The starting design was a nanobody modelled against the bacterial large ribosomal subunit protein uL24, where it sat across a patch of strands and their neighbouring loops. Binding was never measured, and every structure and outcome here is a computed prediction.

Target sequence: MNKIRKTDTVIVTKGKDRGRTGEVRSVKPPGKKTDKFGRPVPGRVIVGGINIVKRHQKSTSPQKPGGIIEREAPISWTNVALVCTACGKPTRIGLRTLTGGGKTRFCKSCNENID

Starting design: QLQLVESGGGLVQAGGSLRLSCTASGFAFALGWFRQGPGKEREFVASIYSVGRRAYYADSVKGRFTISRDNAKNTLYLQMNSLKSEDTAVYYCATSDYYYDDITREESYDYWGKGTRVTVSS

Co-folded model of the target and the binder:
Amino acid sequence: MNKIRKTDTVIVTKGKDRGRTGEVRSVKPPGKKTDKFGRPVPGRVIVGGINIVKRHQKSTSPQKPGGIIEREAPISWTNVALVCTACGKPTRIGLRTLTGGGKTRFCKSCNENID
Amino acid sequence: QLQLVESGGGLVQAGGSLRLSCTASGFAFALGWFRQGPGKEREFVASIYSVGRRAYYADSVKGRFTISRDNAKNTLYLQMNSLKSEDTAVYYCATSDYYYDDITREESYDYWGKGTRVTVSS
């Protein structure tokens, strides 16, 4: 179960965008890929307004000419923290089992369920 | 650049009510209302985060004003009840996408609207 999900509000904790917030637009969970040391590659997220880069876009038709566009590029999910929907503060996420056996995320700071 | 448009100001008699609106053109995390009365410095009125339910109010408006947000419309509201003559001011909407622990301060906001005038007659 991914701790960061689409539509979450997150704060960036590292890099040039540190301190900025945004909404998660997509989540790319870790695949089976590993780095050159055999360690799993971390999952990535795309966050609105964060890590804007210029990309070359090839022409796909006469009506869609290519060019340079600005898009959010993925960042490691280890570089973001969830902003809790209950207390409104950046937090670490726990997982707990509900009485019916389902799982939910909870805020480790205020102990409220997030889902 | 993020744009903020306030509306809902006007003339109202003491004891009356007004609802201010502020529409943002983009993502906002901290959202606040400030006001500047004649000959006074701009002061905090109310603020809220875009997530969670915690709202903050100046003591002078607590119990009379309510801040709220409609995320689907990207709109911030200020419901002002039991208005007094001392509430006469230009009201400003302000936002930031940067996290600050205290969103009751002007310094926590990067984007400001042009303001909407509220006049409370006695």

Residues are numbered sequentially along each chain, not by an antibody scheme. The binder's F27 lay against target T21 and G22, its F29 against T9, T21 and V83, and its V51 against T9 and V83. Binder G52 made a backbone hydrogen bond with target T85, while binder R54 rested on target C87, near the like charge of K89.

In the nanobody's third binding loop, D97 formed a salt bridge with target R20 and hydrogen bonded through its backbone to T21. Binder Y98 leaned on target G19 and R20, and binder Y99 packed against target I11 and P90 while pairing its backbone with that of G19. Each mutant carried one swap in the binder and was compared with the running best, initially the starting design.

With Y to R at position 98, the nanobody was predicted to bind better, and this mutant became the running best. The arginine kept the tyrosine's contact with target R20 and added a hydrogen bond to the backbone of target R18. That bond, made by a long side chain that can also pack, may have outweighed the cost of placing a positive charge beside R20.

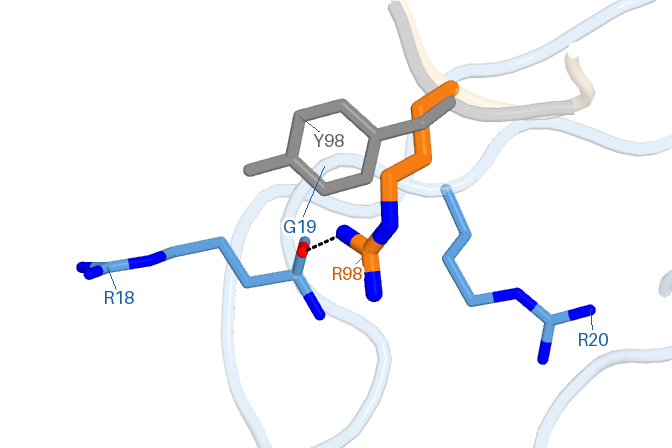
Y to R at position 98, with the old side chain in gray, the new one in orange and target R18, G19 and R20 in blue. In every panel, a dashed line is a polar contact in that particular model; the description keeps to bonds found in a majority of the models.

Swapping V to H at position 51 gave a mutant predicted to bind far worse. Valine had sat against target T9 and V83, whereas histidine met T21 in a shifted pose. Binder F29 left T9 and V83 and gained I11, binder F27 lost G22, and binder Y49 picked up target G88 and K89. The larger, more polar ring probably did not fit the valine's place, so V51 stayed.

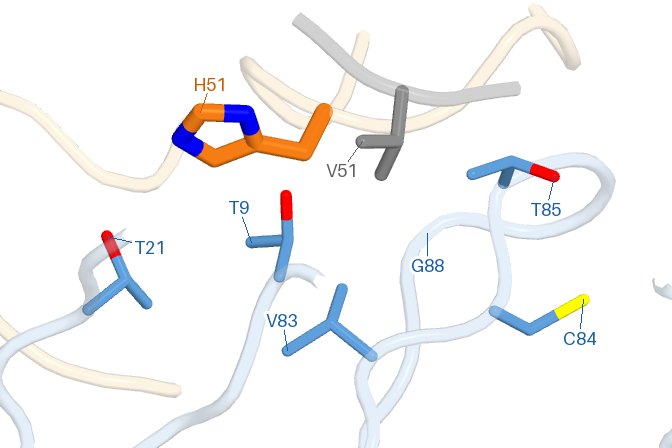
V to H at position 51, with target T9, T21 and V83 among the residues drawn.

The mutant with D to S at position 97 was predicted to bind worse and was set aside. Serine preserved the backbone hydrogen bonds to target T21 but lost the salt bridge with R20. This suggests that the aspartate's charge contributed something beyond what its backbone supplied.

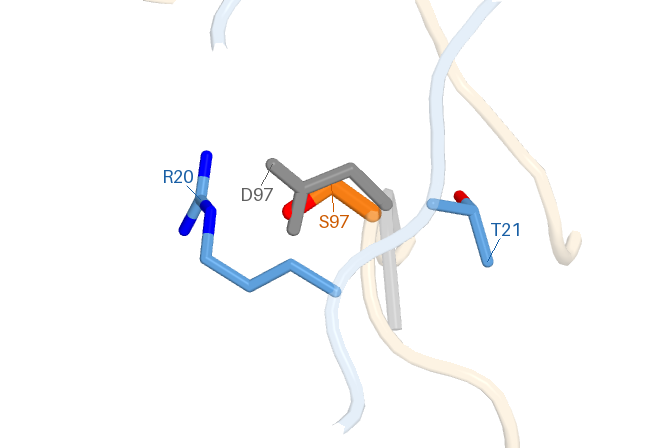
D to S at position 97, beside target R20 and T21.

R to H at position 54 left predicted binding about the same, and the running best was unchanged. In that design the arginine only grazed target C87, and the histidine made an equally faint contact with A86. Neither side chain appeared to carry much of the interface.

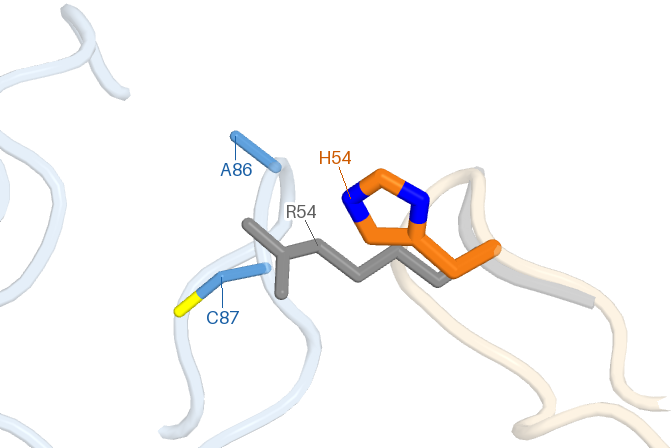
R to H at position 54, near target A86 and C87.

After R to W at position 98, the design was predicted to bind far worse. Arginine had hydrogen bonded to the backbone of target R18 and lain along R20, but the tryptophan mutant could not be placed reliably. Since tyrosine had been accommodated here, the trouble may have been the bulk of the fused rings more than their aromatic character.

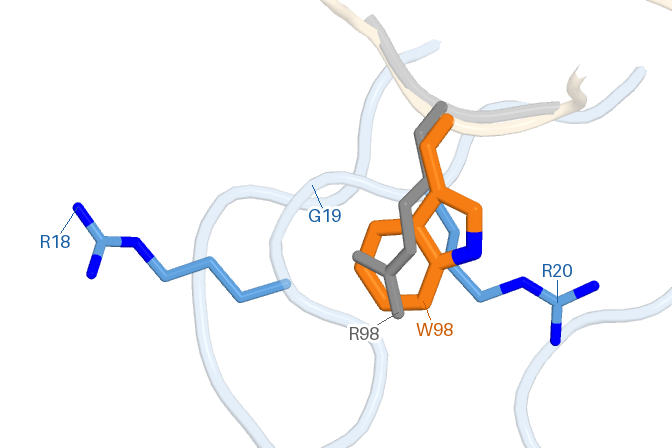
R to W at position 98, with target R18, G19 and R20.

Y to N at position 99 also produced a mutant predicted to bind far worse. The tyrosine had covered target I11 and P90 and shared a backbone hydrogen bond with G19, and with asparagine no dependable pose emerged. A short polar amide is plausibly a poor substitute for a ring against these nonpolar residues.

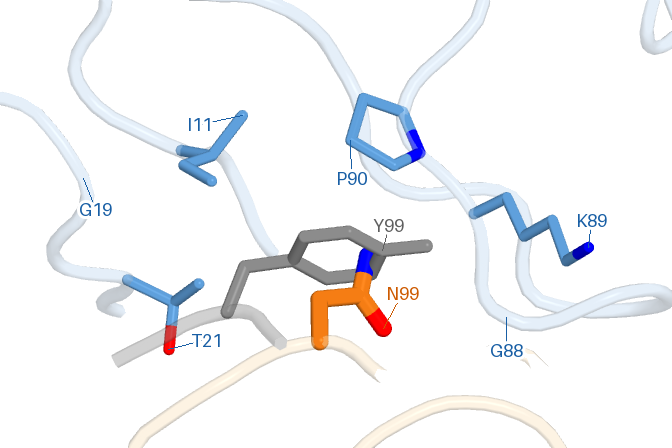
Y to N at position 99, shown with target I11, G19 and P90.

With V to N at position 51, the nanobody was predicted to bind far worse. The valine's contacts with target T9 and V83 gave way to an uncertain placement. Asparagine is not much larger than valine, so together with the histidine result this pointed to a need for nonpolar character as well as a compact shape.

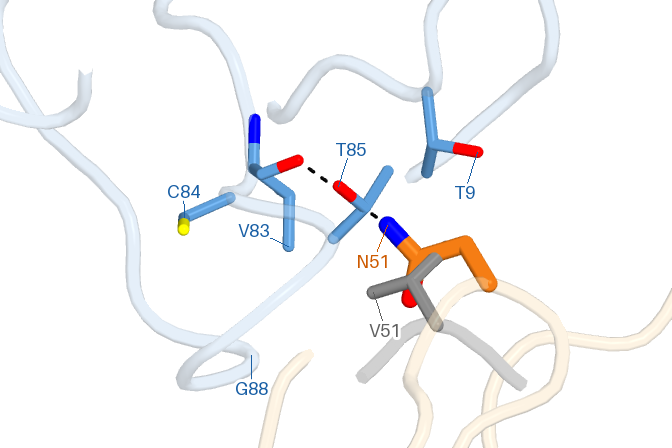
V to N at position 51, facing target T9, V83 and T85.

The swap of F to Q at position 27 left the design predicted to bind far worse. Phenylalanine had rested on target T21 and G22, while the glutamine mutant had no trustworthy arrangement. A glycine leaves a strand's backbone exposed, and a flat ring probably covered that surface better than a flexible polar chain could.

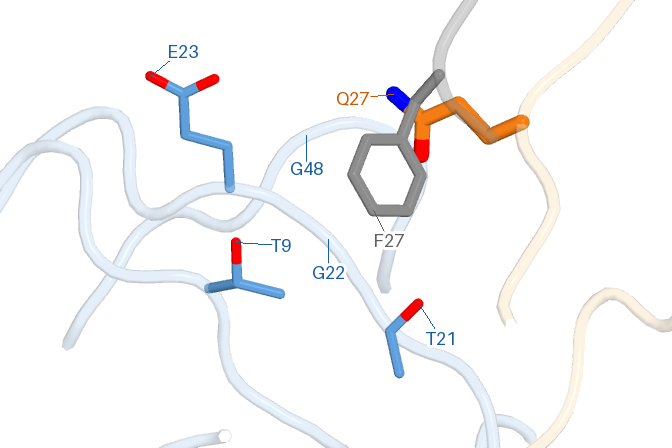
F to Q at position 27, next to target T21, G22 and E23.

A mutant carrying R to E at position 98 was predicted to bind far worse. On charge alone, glutamate might have suited the neighbouring target R20, yet the complex could not be modelled with confidence. A charged glutamate cannot donate the hydrogen bond that arginine gave to the backbone of target R18, and it offers less packing surface than arginine or tyrosine. Either shortcoming could have mattered.

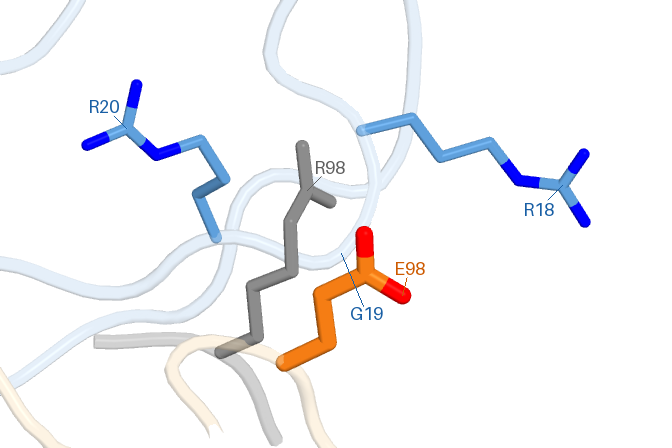
R to E at position 98, alongside target R18, G19 and R20.

When the swap was Y to G at position 99, the nanobody was predicted to bind far worse, and its pose was unresolved. Glycine could in principle still pair with the backbone of target G19, but it has nothing to lay against I11 and P90. It may also have made the loop too flexible.

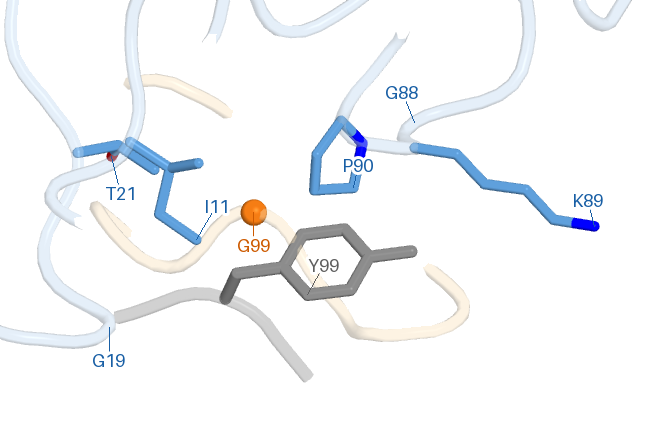
Y to G at position 99, with target I11, G19 and P90 in view.

R to S at position 98 yielded a design predicted to bind far worse, with no reliable placement on the target. Serine removed the like-charge pairing with target R20, but was probably too short to pack along that residue or to reach the backbone of R18. Arginine remained in the running best.

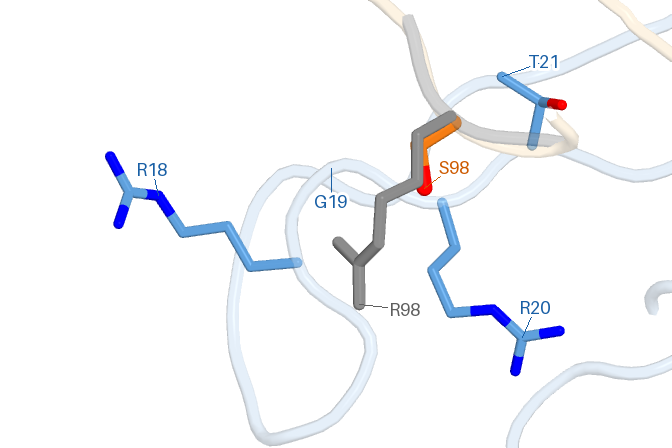
R to S at position 98, by target R18, G19, R20 and T21.

With R to S at position 54, the design was predicted to bind about as well as the running best, and the swap was not kept. The arginine's glancing contact with target C87 disappeared, and serine found no consistent partner. Like histidine, it suggested that this side chain was peripheral.

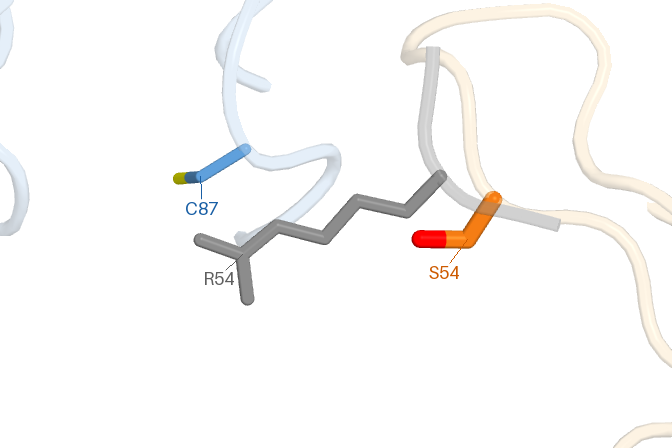
R to S at position 54, near target C87.

The mutant with Y to T at position 99 was predicted to bind far worse and could not be positioned with any certainty. Threonine retains a hydroxyl, but on a short, branched side chain. It presumably lacked the reach that had let tyrosine span target I11 and P90.

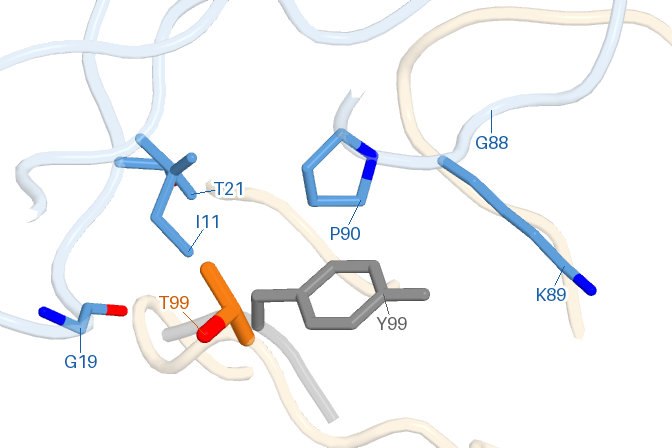
Y to T at position 99, with the mutant laid onto the earlier design's pose beside target I11, G19 and P90.

Y to W at position 99 gave a nanobody predicted to bind far worse. No credible pose showed what became of the tyrosine's contacts with target I11, P90 and G19. Being aromatic was evidently not sufficient, and the size or shape of the ring may have mattered too.

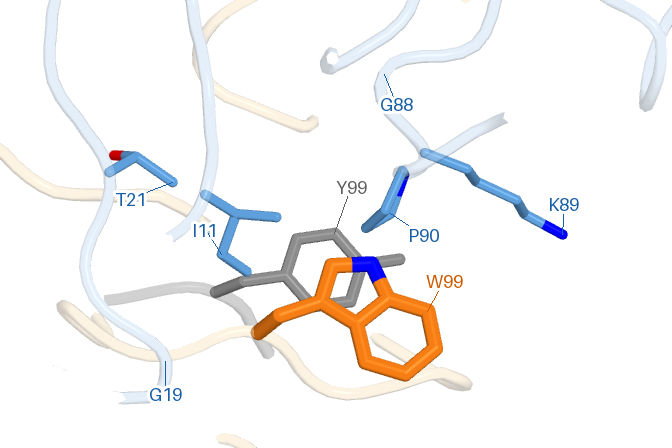
Y to W at position 99, drawn with target I11, G19 and P90.

After Y to R at position 49, the design was predicted to bind better, and it became the running best, carrying both R49 and R98. The tyrosine had made no lasting contact with the target, whereas arginine packed against target G88. Its flexible chain may have reached that loop more readily than a rigid ring. No salt bridge appeared, so the contacts gave no grounds for crediting charge pairing.

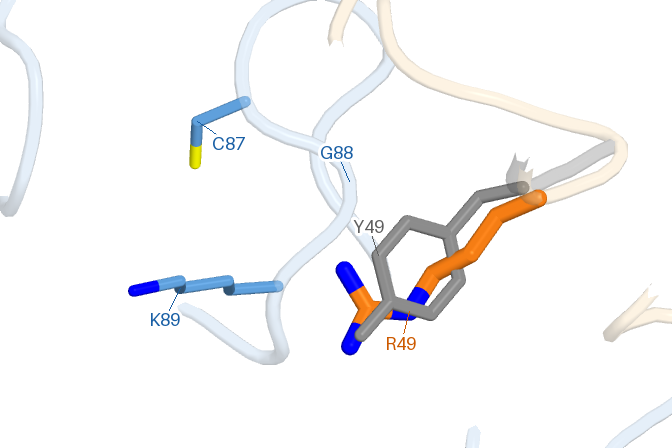
Y to R at position 49, beside target C87, G88 and K89.

Predicted binding was essentially unchanged by D to N at position 101, so aspartate stayed. Both side chains only brushed target K89. Unlike binder D97, this aspartate had no salt bridge to lose, which may explain why removing its charge mattered little.

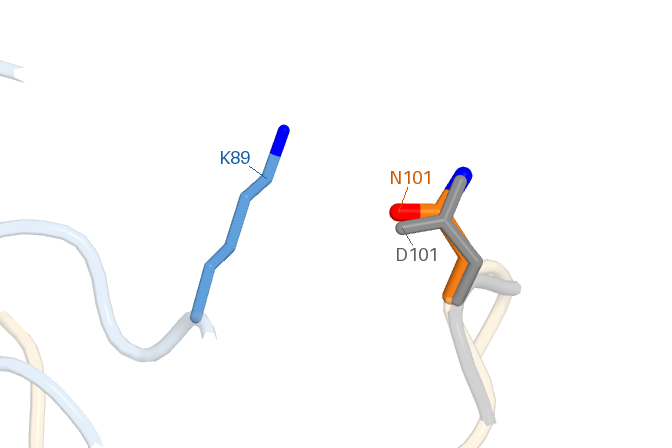
D to N at position 101, next to target K89.

With Y to I at position 99, the nanobody was predicted to bind far worse. In the running best, tyrosine lay against target K89 as well as I11 and P90 and kept its backbone bond to G19, but the isoleucine mutant's pose was uncertain. Hydrophobicity alone did not seem to replace the tyrosine's fit.

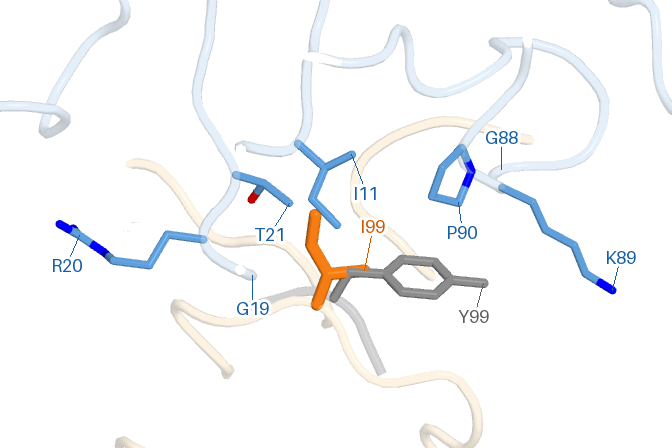
Y to I at position 99, with the mutant superposed on the earlier design's pose near target I11, G19, K89 and P90.

R to H at position 49 made a mutant that was predicted to bind far worse, and arginine was retained. Histidine still touched target G88, but nearby contacts came apart. Binder V51 lost target V83, and the backbone hydrogen bonds from binder G52 to target T85 and from binder R53 to target A86 disappeared. Touching G88 was apparently useful only if the adjoining binder loop could stay seated.

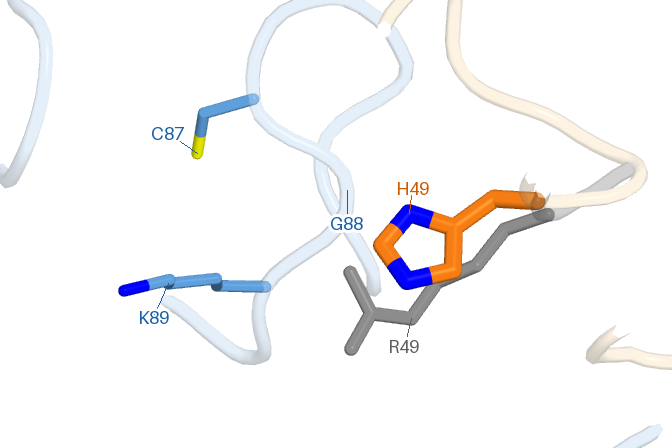
R to H at position 49, with target C87, G88 and K89.

The best design overall combined Y to R at position 98 with Y to R at position 49. It was predicted to bind far better than the starting design, with moderate confidence in its modelled interface.

Final design: QLQLVESGGGLVQAGGSLRLSCTASGFAFALGWFRQGPGKEREFVASIRSVGRRAYYADSVKGRFTISRDNAKNTLYLQMNSLKSEDTAVYYCATSDRYYDDITREESYDYWGKGTRVTVSS

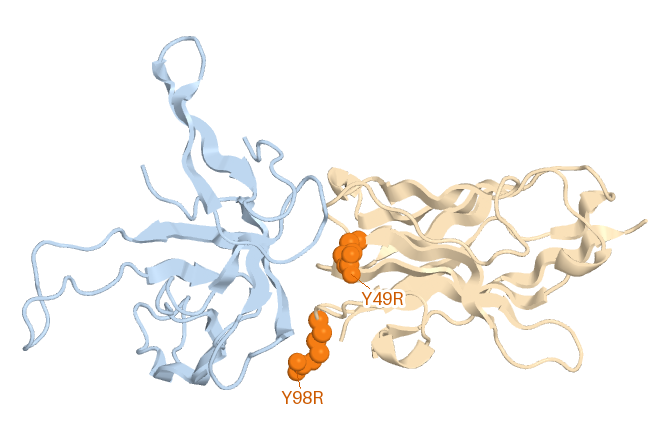
The whole final complex, with the target in pale blue, the binder in pale orange and the changed side chains R49 and R98 as orange spheres.

Against this target, the predictions favored a binder that covered the strands with closely fitting, largely nonpolar side chains: phenylalanine at position 27 over target T21 and G22, a compact valine at 51 against T9 and V83, and tyrosine at 99 reaching from I11 to K89 and P90. Binder F29 shared this surface but was never swapped. Around that core, they favored aspartate at 97 for its salt bridge with target R20, arginine at 98 to reach the backbone of R18, and arginine at 49 against G88, with the backbone hydrogen bonds to target G19, T21, T85 and A86 intact.

Binder positions 54 and 101 tolerated the swaps tried without gaining from them. The predictions argued against polar replacements at 27 and 51, loss of the acid at 97, histidine at 49, tryptophan, glutamate or serine at 98, and every tested substitute for Y99, whether smaller, larger or aliphatic.